The target is an aminotransferase from Megasphaera, possibly only one domain of it. Enzymes of this family move amino groups from one molecule to another.

Target sequence: MLKILASDKNINFTSRANPYASMADRPGYVIALSSIRRNETSPLVRHKTFNYGDSILAKRQARAEGIDEPIFCNMQGQLTEGAVSNLFFIKNGRLYTPPVEAGLLPGIIRSYLCQCYDVIEKPLYPEDIRTFDECFLTNSLMGLMPVRRFGTVAFPVSSETQTAALFRRYEADKSLPFPLSIRRAGERPGRPCPSR

The site has two contrasting parts. One is helical, where the target's I108, S111, Y112, Q115 and C116 offer a mixed greasy and polar surface, with Y170, D173 and K174 close by. The other is a strand, S181 to A185, whose backbone can pair with a strand from a partner. Loops around F178, L180 and P189 add nonpolar patches, and R183, R184, R188 and K48 supply positive charge.

The binder is an 86-residue miniprotein: one long helix followed by a four-stranded sheet. Its helix lies against the target's helical surface and F178, while its last strand pairs with the target's strand.

Starting binder: ERERERERERRRERIILAIRMVNSFLRVIRRFLEEDGLDDIDLSDFDIFVDYDEDTGELSLYAYNDDGFYAYLDDDLTVTIEYHPR

Nothing here was measured at the bench: the structures are computed, and each effect was called from a prediction model's own score for the interface. Each round is compared with the template, meaning the best design so far.

## Round 1: I15V and T78V

Two binder residues changed. I15, on the helix, touched the target's I108, S111, Y112 and Q115. T78, on the last strand, lay against S181, I182 and R183.

The pair was predicted to be tolerated, with no real change, so the template stayed as it was. V15 kept S111, Y112 and Q115 but lost I108, and V78 kept all its neighbors. Elsewhere, the binder's D76 and T80 lost their polar contacts with R183, while R12 gained Q115. Valine is only slightly smaller than isoleucine and just as greasy, which probably explains why so little changed.

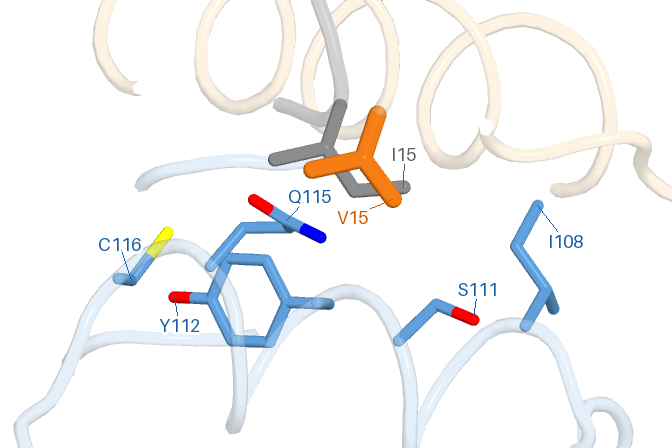
The I15V replacement, with the old side chain in gray, the new one in orange and the target's I108, S111, Y112, Q115 and C116 in blue. Dashes in these pictures mark polar contacts in a single prediction; the description keeps to bonds found in a majority of the models.

## Round 2: I19F and E54Y

The binder's I19 sat deep in the helical contact, touching I108, Y112, Y170, D173 and K174. Its E54, in a loop, hydrogen-bonded to Q115.

The modelled interaction became far weaker, and the template was kept. The model no longer placed this variant with confidence, so no new contacts can be read. Phenylalanine is bulkier than isoleucine and may not fit among so many neighbors, but the loss of E54's charge came at the same time, and the two effects cannot be separated.

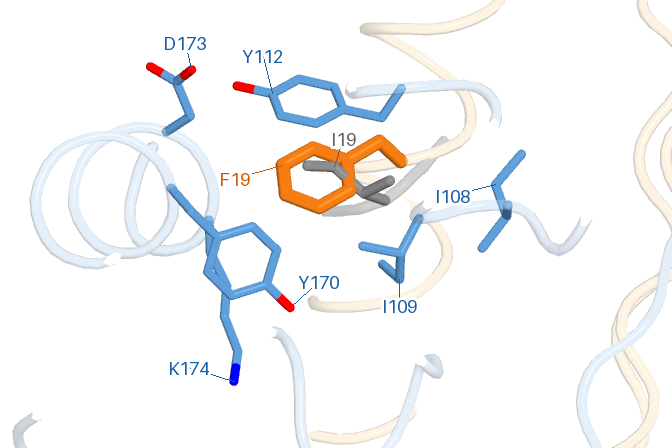
The I19F replacement, with the target's I108, I109, Y112, Y170, D173 and K174.

## Round 3: L17A, F25P and D76N

Three binder residues changed. L17 covered the target's F178, F25 made only slight contact with L180, and D76 formed a salt bridge with R183.

A large predicted loss followed, and the template did not move. Again the binding pose was uncertain. Proline fits poorly inside a helix, so F25P may have disturbed the binder's own fold, though the trimmed L17 and the neutralized D76 could each have contributed.

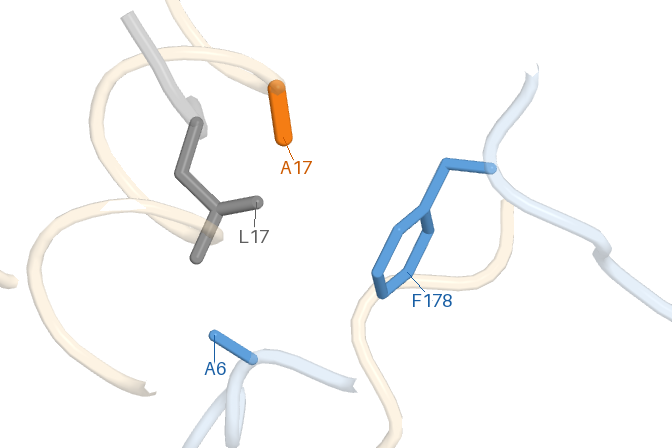
The L17A replacement laid onto the earlier design's pose, with the target's A6 and F178.

## Round 4: L61Y and D75E

The binder's L61 had no steady contact with the target. D75, in the loop before the last strand, made a salt bridge with R191.

Together these replacements were predicted to be severely damaging, so the template stayed. No dependable pose came back. The contacts do not explain the size of the drop: glutamate keeps aspartate's charge, and L61 was not touching the target.

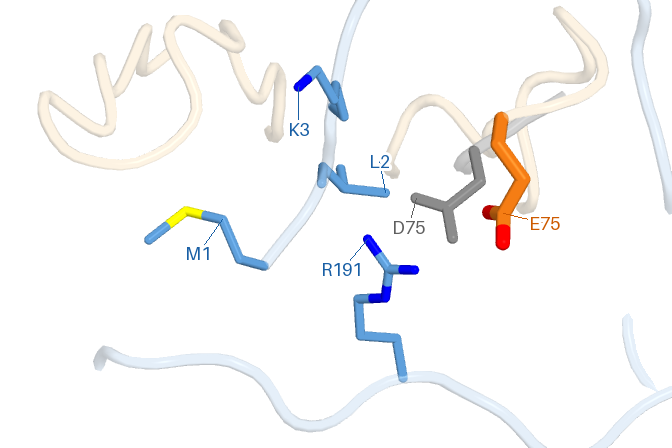
The D75E replacement laid onto the earlier design's pose, with the target's M1, L2, K3 and R191.

## Round 5: M21F and V79Q

On the binder's helix, M21 rested on F178. On its last strand, V79 touched L180 with its side chain, while its backbone paired with S181 and R183.

Predicted binding was much weaker, and the template held. The model was unsure where this variant sat. Glutamine is polar where valine had met a greasy leucine, a plausible cost, but M21F may be responsible instead.

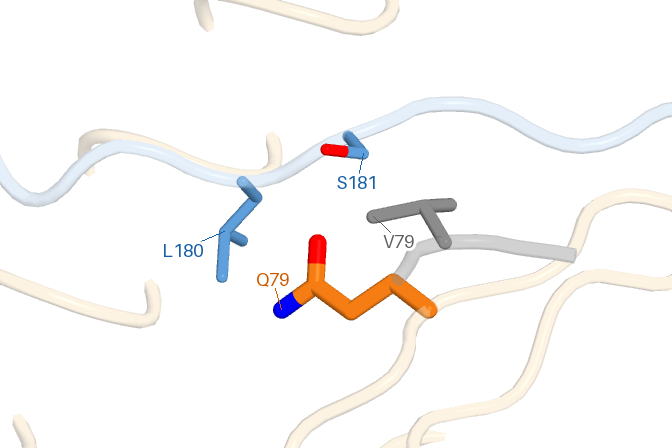
The V79Q replacement laid onto the earlier design's pose, with the target's L180 and S181.

## Round 6: S24Y, F49A and I81Y

The binder's S24 touched F178 and L180, and its side chain hydrogen-bonded to the backbone of F178. F49 lay against P194. I81 touched I182 while its backbone paired with R183 and A185.

The trio was predicted to be tolerated, leaving the interaction about level and the template unchanged. Y24 kept F178 and L180, and its side chain now bonded to the backbone of P179 and S181. A49 had no steady contact. Y81 kept its backbone pairing and reached R183 and R184 as well as I182. The binder's D36, however, lost its salt bridge with R184, and I19 lost I108. Gains from the larger tyrosines may have offset these losses.

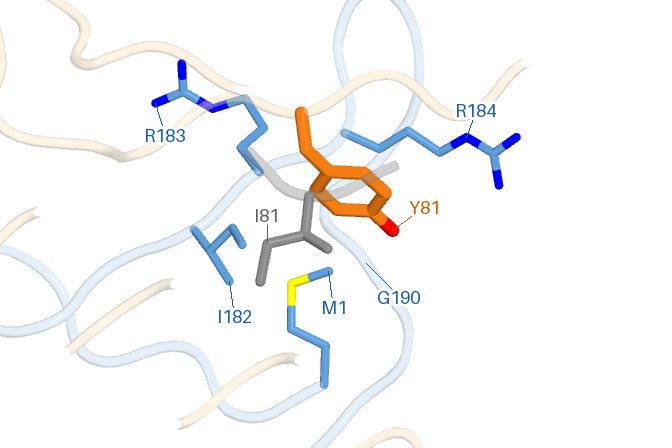
The I81Y replacement, with the target's M1, I182, R183, R184 and G190.

## Round 7: I15L and Y64G

I15 returned for a second test, with its contacts to I108, S111, Y112 and Q115. The binder's Y64, on the second strand, touched C193 and S195 and hydrogen-bonded to S195.

The modelled interaction got weaker, and the template remained. L15 kept all four of its neighbors, but G64 touched nothing steadily, and the binder's I16 lost C116. Glycine has no side chain with which to replace tyrosine's contacts, which may account for some of the loss.

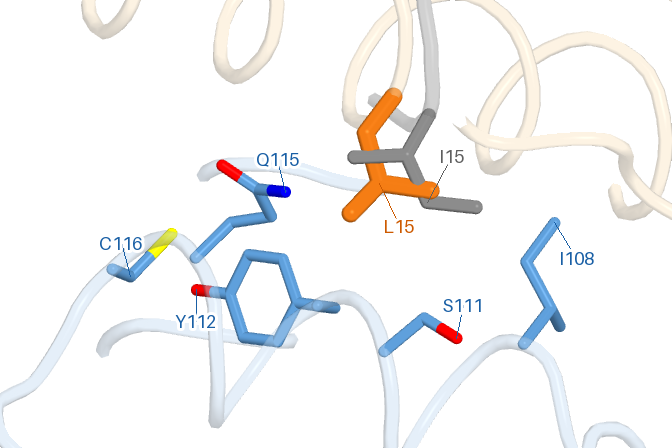
The I15L replacement, with the target's I108, S111, Y112, Q115 and C116.

## Round 8: I15Q and M21F

The same I15 was replaced again, this time by a polar residue, alongside a second appearance of M21F at the contact with F178.

This was a large predicted loss, with no trustworthy pose, and the template carried on. Glutamine gives up the greasy character that I15 offered to I108 and Y112, a likely handicap. M21F has now appeared in two heavy losses, but never alone.

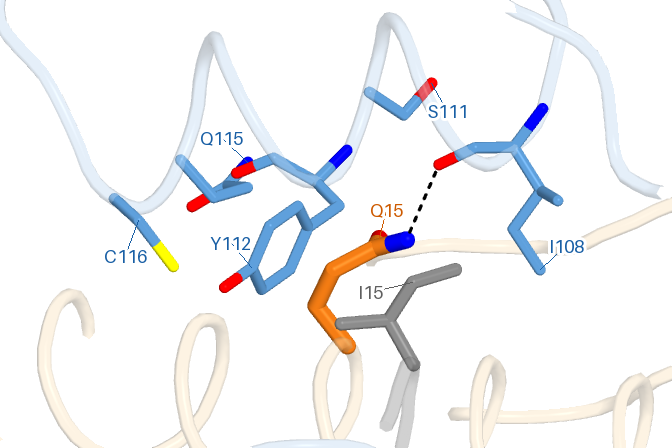
The I15Q replacement, with the target's I108, S111, Y112, Q115 and C116.

## Round 9: I16Y and S60F

The binder's I16 touched Y112 and C116 from the helix. S60, on the second strand, had no steady contact.

Predicted binding fell sharply, so the template was retained. Yet Y16 kept both neighbors and added D173, while F60 still touched nothing steadily. R12 lost C116 as the pose shifted. Tyrosine's extra bulk may have pushed the helix out of place; the contact count alone would not have warned of it.

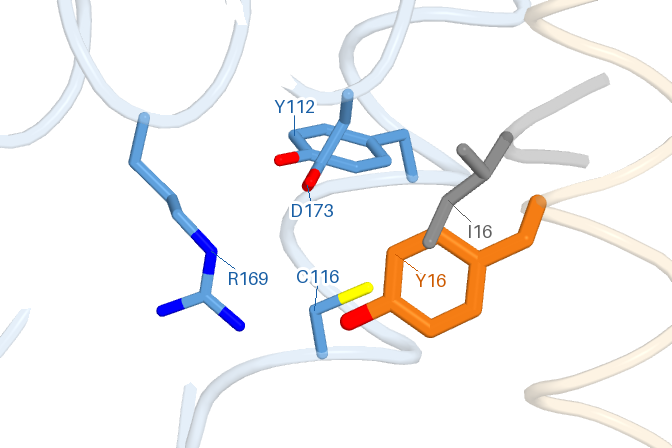
The I16Y replacement, with the target's Y112, C116, R169 and D173.

## Round 10: L59Y and Y83K

The binder's L59 made slight contact with I108, and Y83, near the end of the last strand, had no steady contact.

The pair was predicted to be highly damaging, and the template stood. Y59 lost its light touch, and K83 gained only a faint one with A185. The binder's I19 and Y52 both lost I108. That fits a weakened greasy contact, though not why these two replacements would cause it.

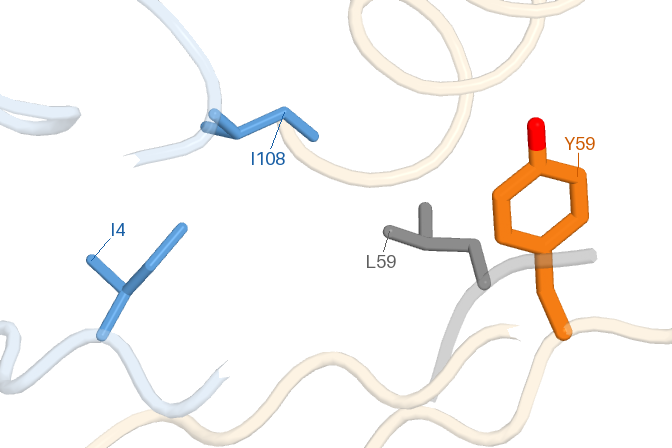
The L59Y replacement, with the target's I4 and I108.

## Round 11: E34P, D47E and E58L

The binder's E34 and E58 had no steady contacts, and D47 came only lightly against Y52 of the target.

The result was no clear change in the modelled interaction, so the template was kept. E47 formed a salt bridge with K9 and a hydrogen bond with S7, while D36 lost its salt bridge with R184. One charge pair gained and one lost may roughly cancel.

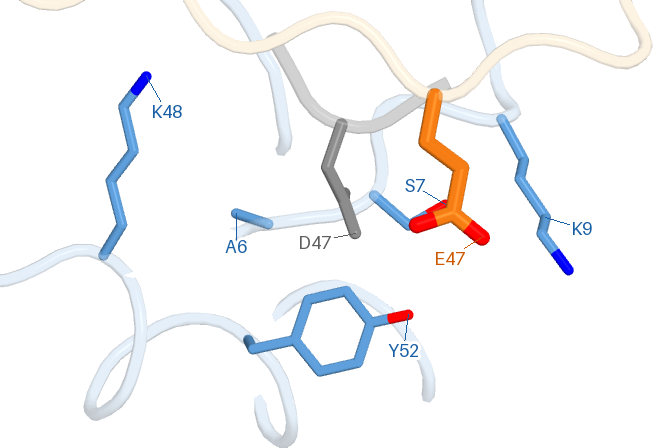
The D47E replacement, with the target's A6, S7, K9, K48 and Y52.

## Round 12: R12I and I15M

The binder's R12 lay against C116, beside I15 and its usual four neighbors.

There was a predicted loss, and the template was unchanged. I12 made only light contact with Q115 and C116, M15 kept S111 and Y112 alone, and I16 lost both Y112 and C116. The flexible methionine may fill this spot less well than a branched side chain, but R12I could equally be to blame.

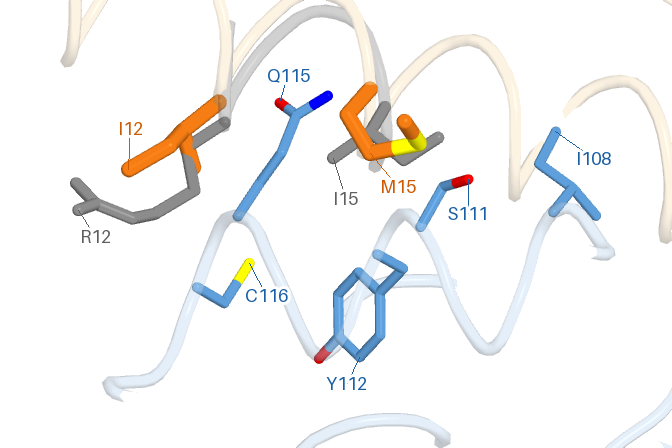
The R12I and I15M replacements, with the target's I108, S111, Y112, Q115 and C116.

## Round 13: L26F and I48V

The binder's L26 touched L141 from the helix. I48, on the first strand, also touched L141, and its backbone hydrogen-bonded to K48.

The modelled interaction got stronger, so both replacements joined the template. F26 covered S140 as well as L141. V48 kept its backbone bond but lost L141, and Y83 picked up R188. The larger aromatic ring at position 26 probably helped by covering more surface, though V48 was never tested apart from it.

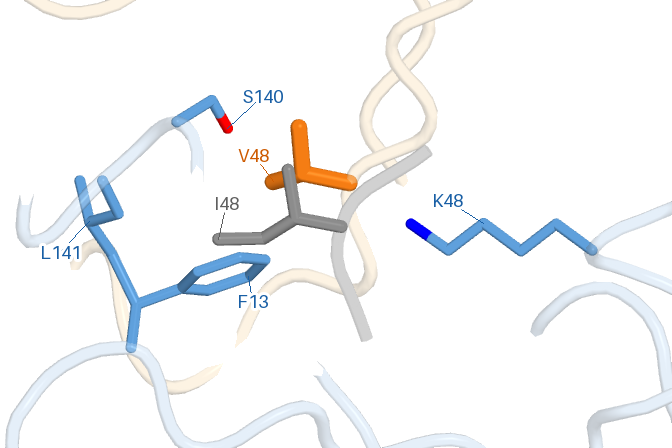
The I48V replacement, with the target's F13, K48, S140 and L141.

## Round 14: F49D and L77N

In the new template, the binder's F49 lay against K48. L77 touched F178, and its backbone paired with S181.

The pair was predicted to be advantageous and became part of the template. D49 formed a salt bridge with K48. N77 kept F178 and the backbone pairing, and added L180. V48 regained L141, while Y83 lost R188. An acid facing a lysine is a natural match and a reasonable source of the gain, but N77 may share in it.

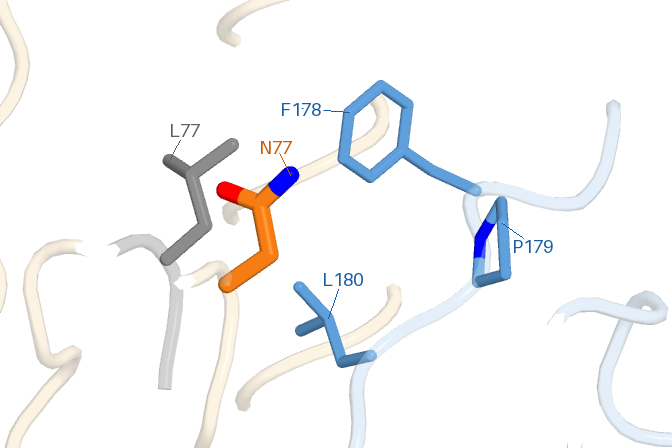
The L77N replacement, with the target's F178, P179 and L180.

## Round 15: I15V, V28I and F32W

I15V came back, now in a changed background. The binder's V28 touched I182, and F32 lay against R184.

Another predicted gain followed, and all three replacements were kept. V15 held S111, Y112 and Q115 but again lost I108. I28 reached L180 as well as I182, in line with its slightly larger greasy side chain. W32 kept only a light touch on R184. Elsewhere, R11 gained Q115, Y52 gained S111 and F69 gained P189. Which replacement mattered most is unresolved.

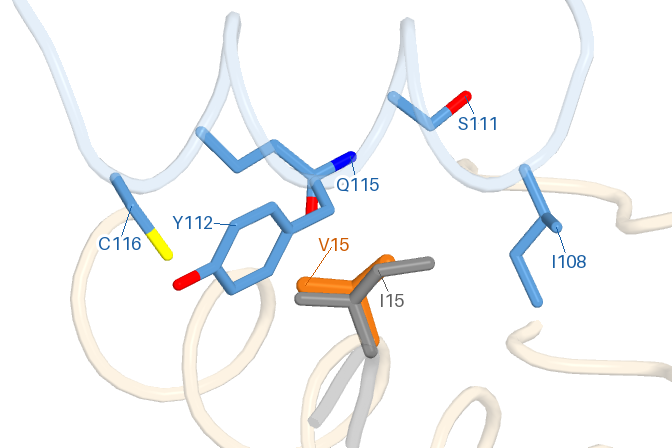
The I15V replacement in the later template, with the target's I108, S111, Y112, Q115 and C116.

## The final design

The round 15 design is the overall best, with a predicted interaction much stronger than the starting binder's. It carries I15V, L26F, V28I, F32W, I48V, F49D and L77N.

Final binder: ERERERERERRRERVILAIRMVNSFFRIIRRWLEEDGLDDIDLSDFDVDVDYDEDTGELSLYAYNDDGFYAYLDDDNTVTIEYHPR

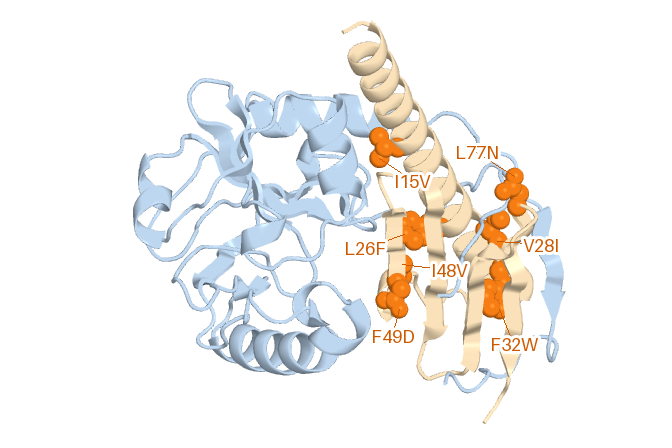
The whole final complex, with the target in pale blue, the binder in pale orange and the side chains that differ from the start shown as orange spheres.

## What this target wants from a binder

The predictions favor a greasy helix face against the target's I108, Y112 and C116, built from binder positions 15, 16 and 19. Position 15 accepts valine or isoleucine; leucine, methionine and glutamine all appeared in losing rounds, though always with a partner. Larger aromatics at 16 and 19 also came with heavy losses, so modest aliphatic side chains look safer there.

Further along the helix, the predictions favor leucine at 17 and methionine at 21 over F178, phenylalanine at 26 over S140 and L141, and isoleucine at 28 near L180 and I182. Proline in the middle of this helix is best avoided on general grounds, though its one trial there was not a clean test.

On the last strand, positions 77, 79 and 81 pair through their backbones with S181, R183 and A185. Side chains there have some freedom, since asparagine at 77 and tyrosine at 81 both fitted, but a greasy residue at 79 suits L180.

Finally, acids suit the basic residues: D49 faces K48, D74 and D76 face R183, and D36 faces R184 and R188. Not every such bridge is essential, since D36 lost its bond to R184 in two rounds that came out level. The broader lesson is to match greasy with greasy and acid with base, and to be wary of added bulk where the helix is already closely packed.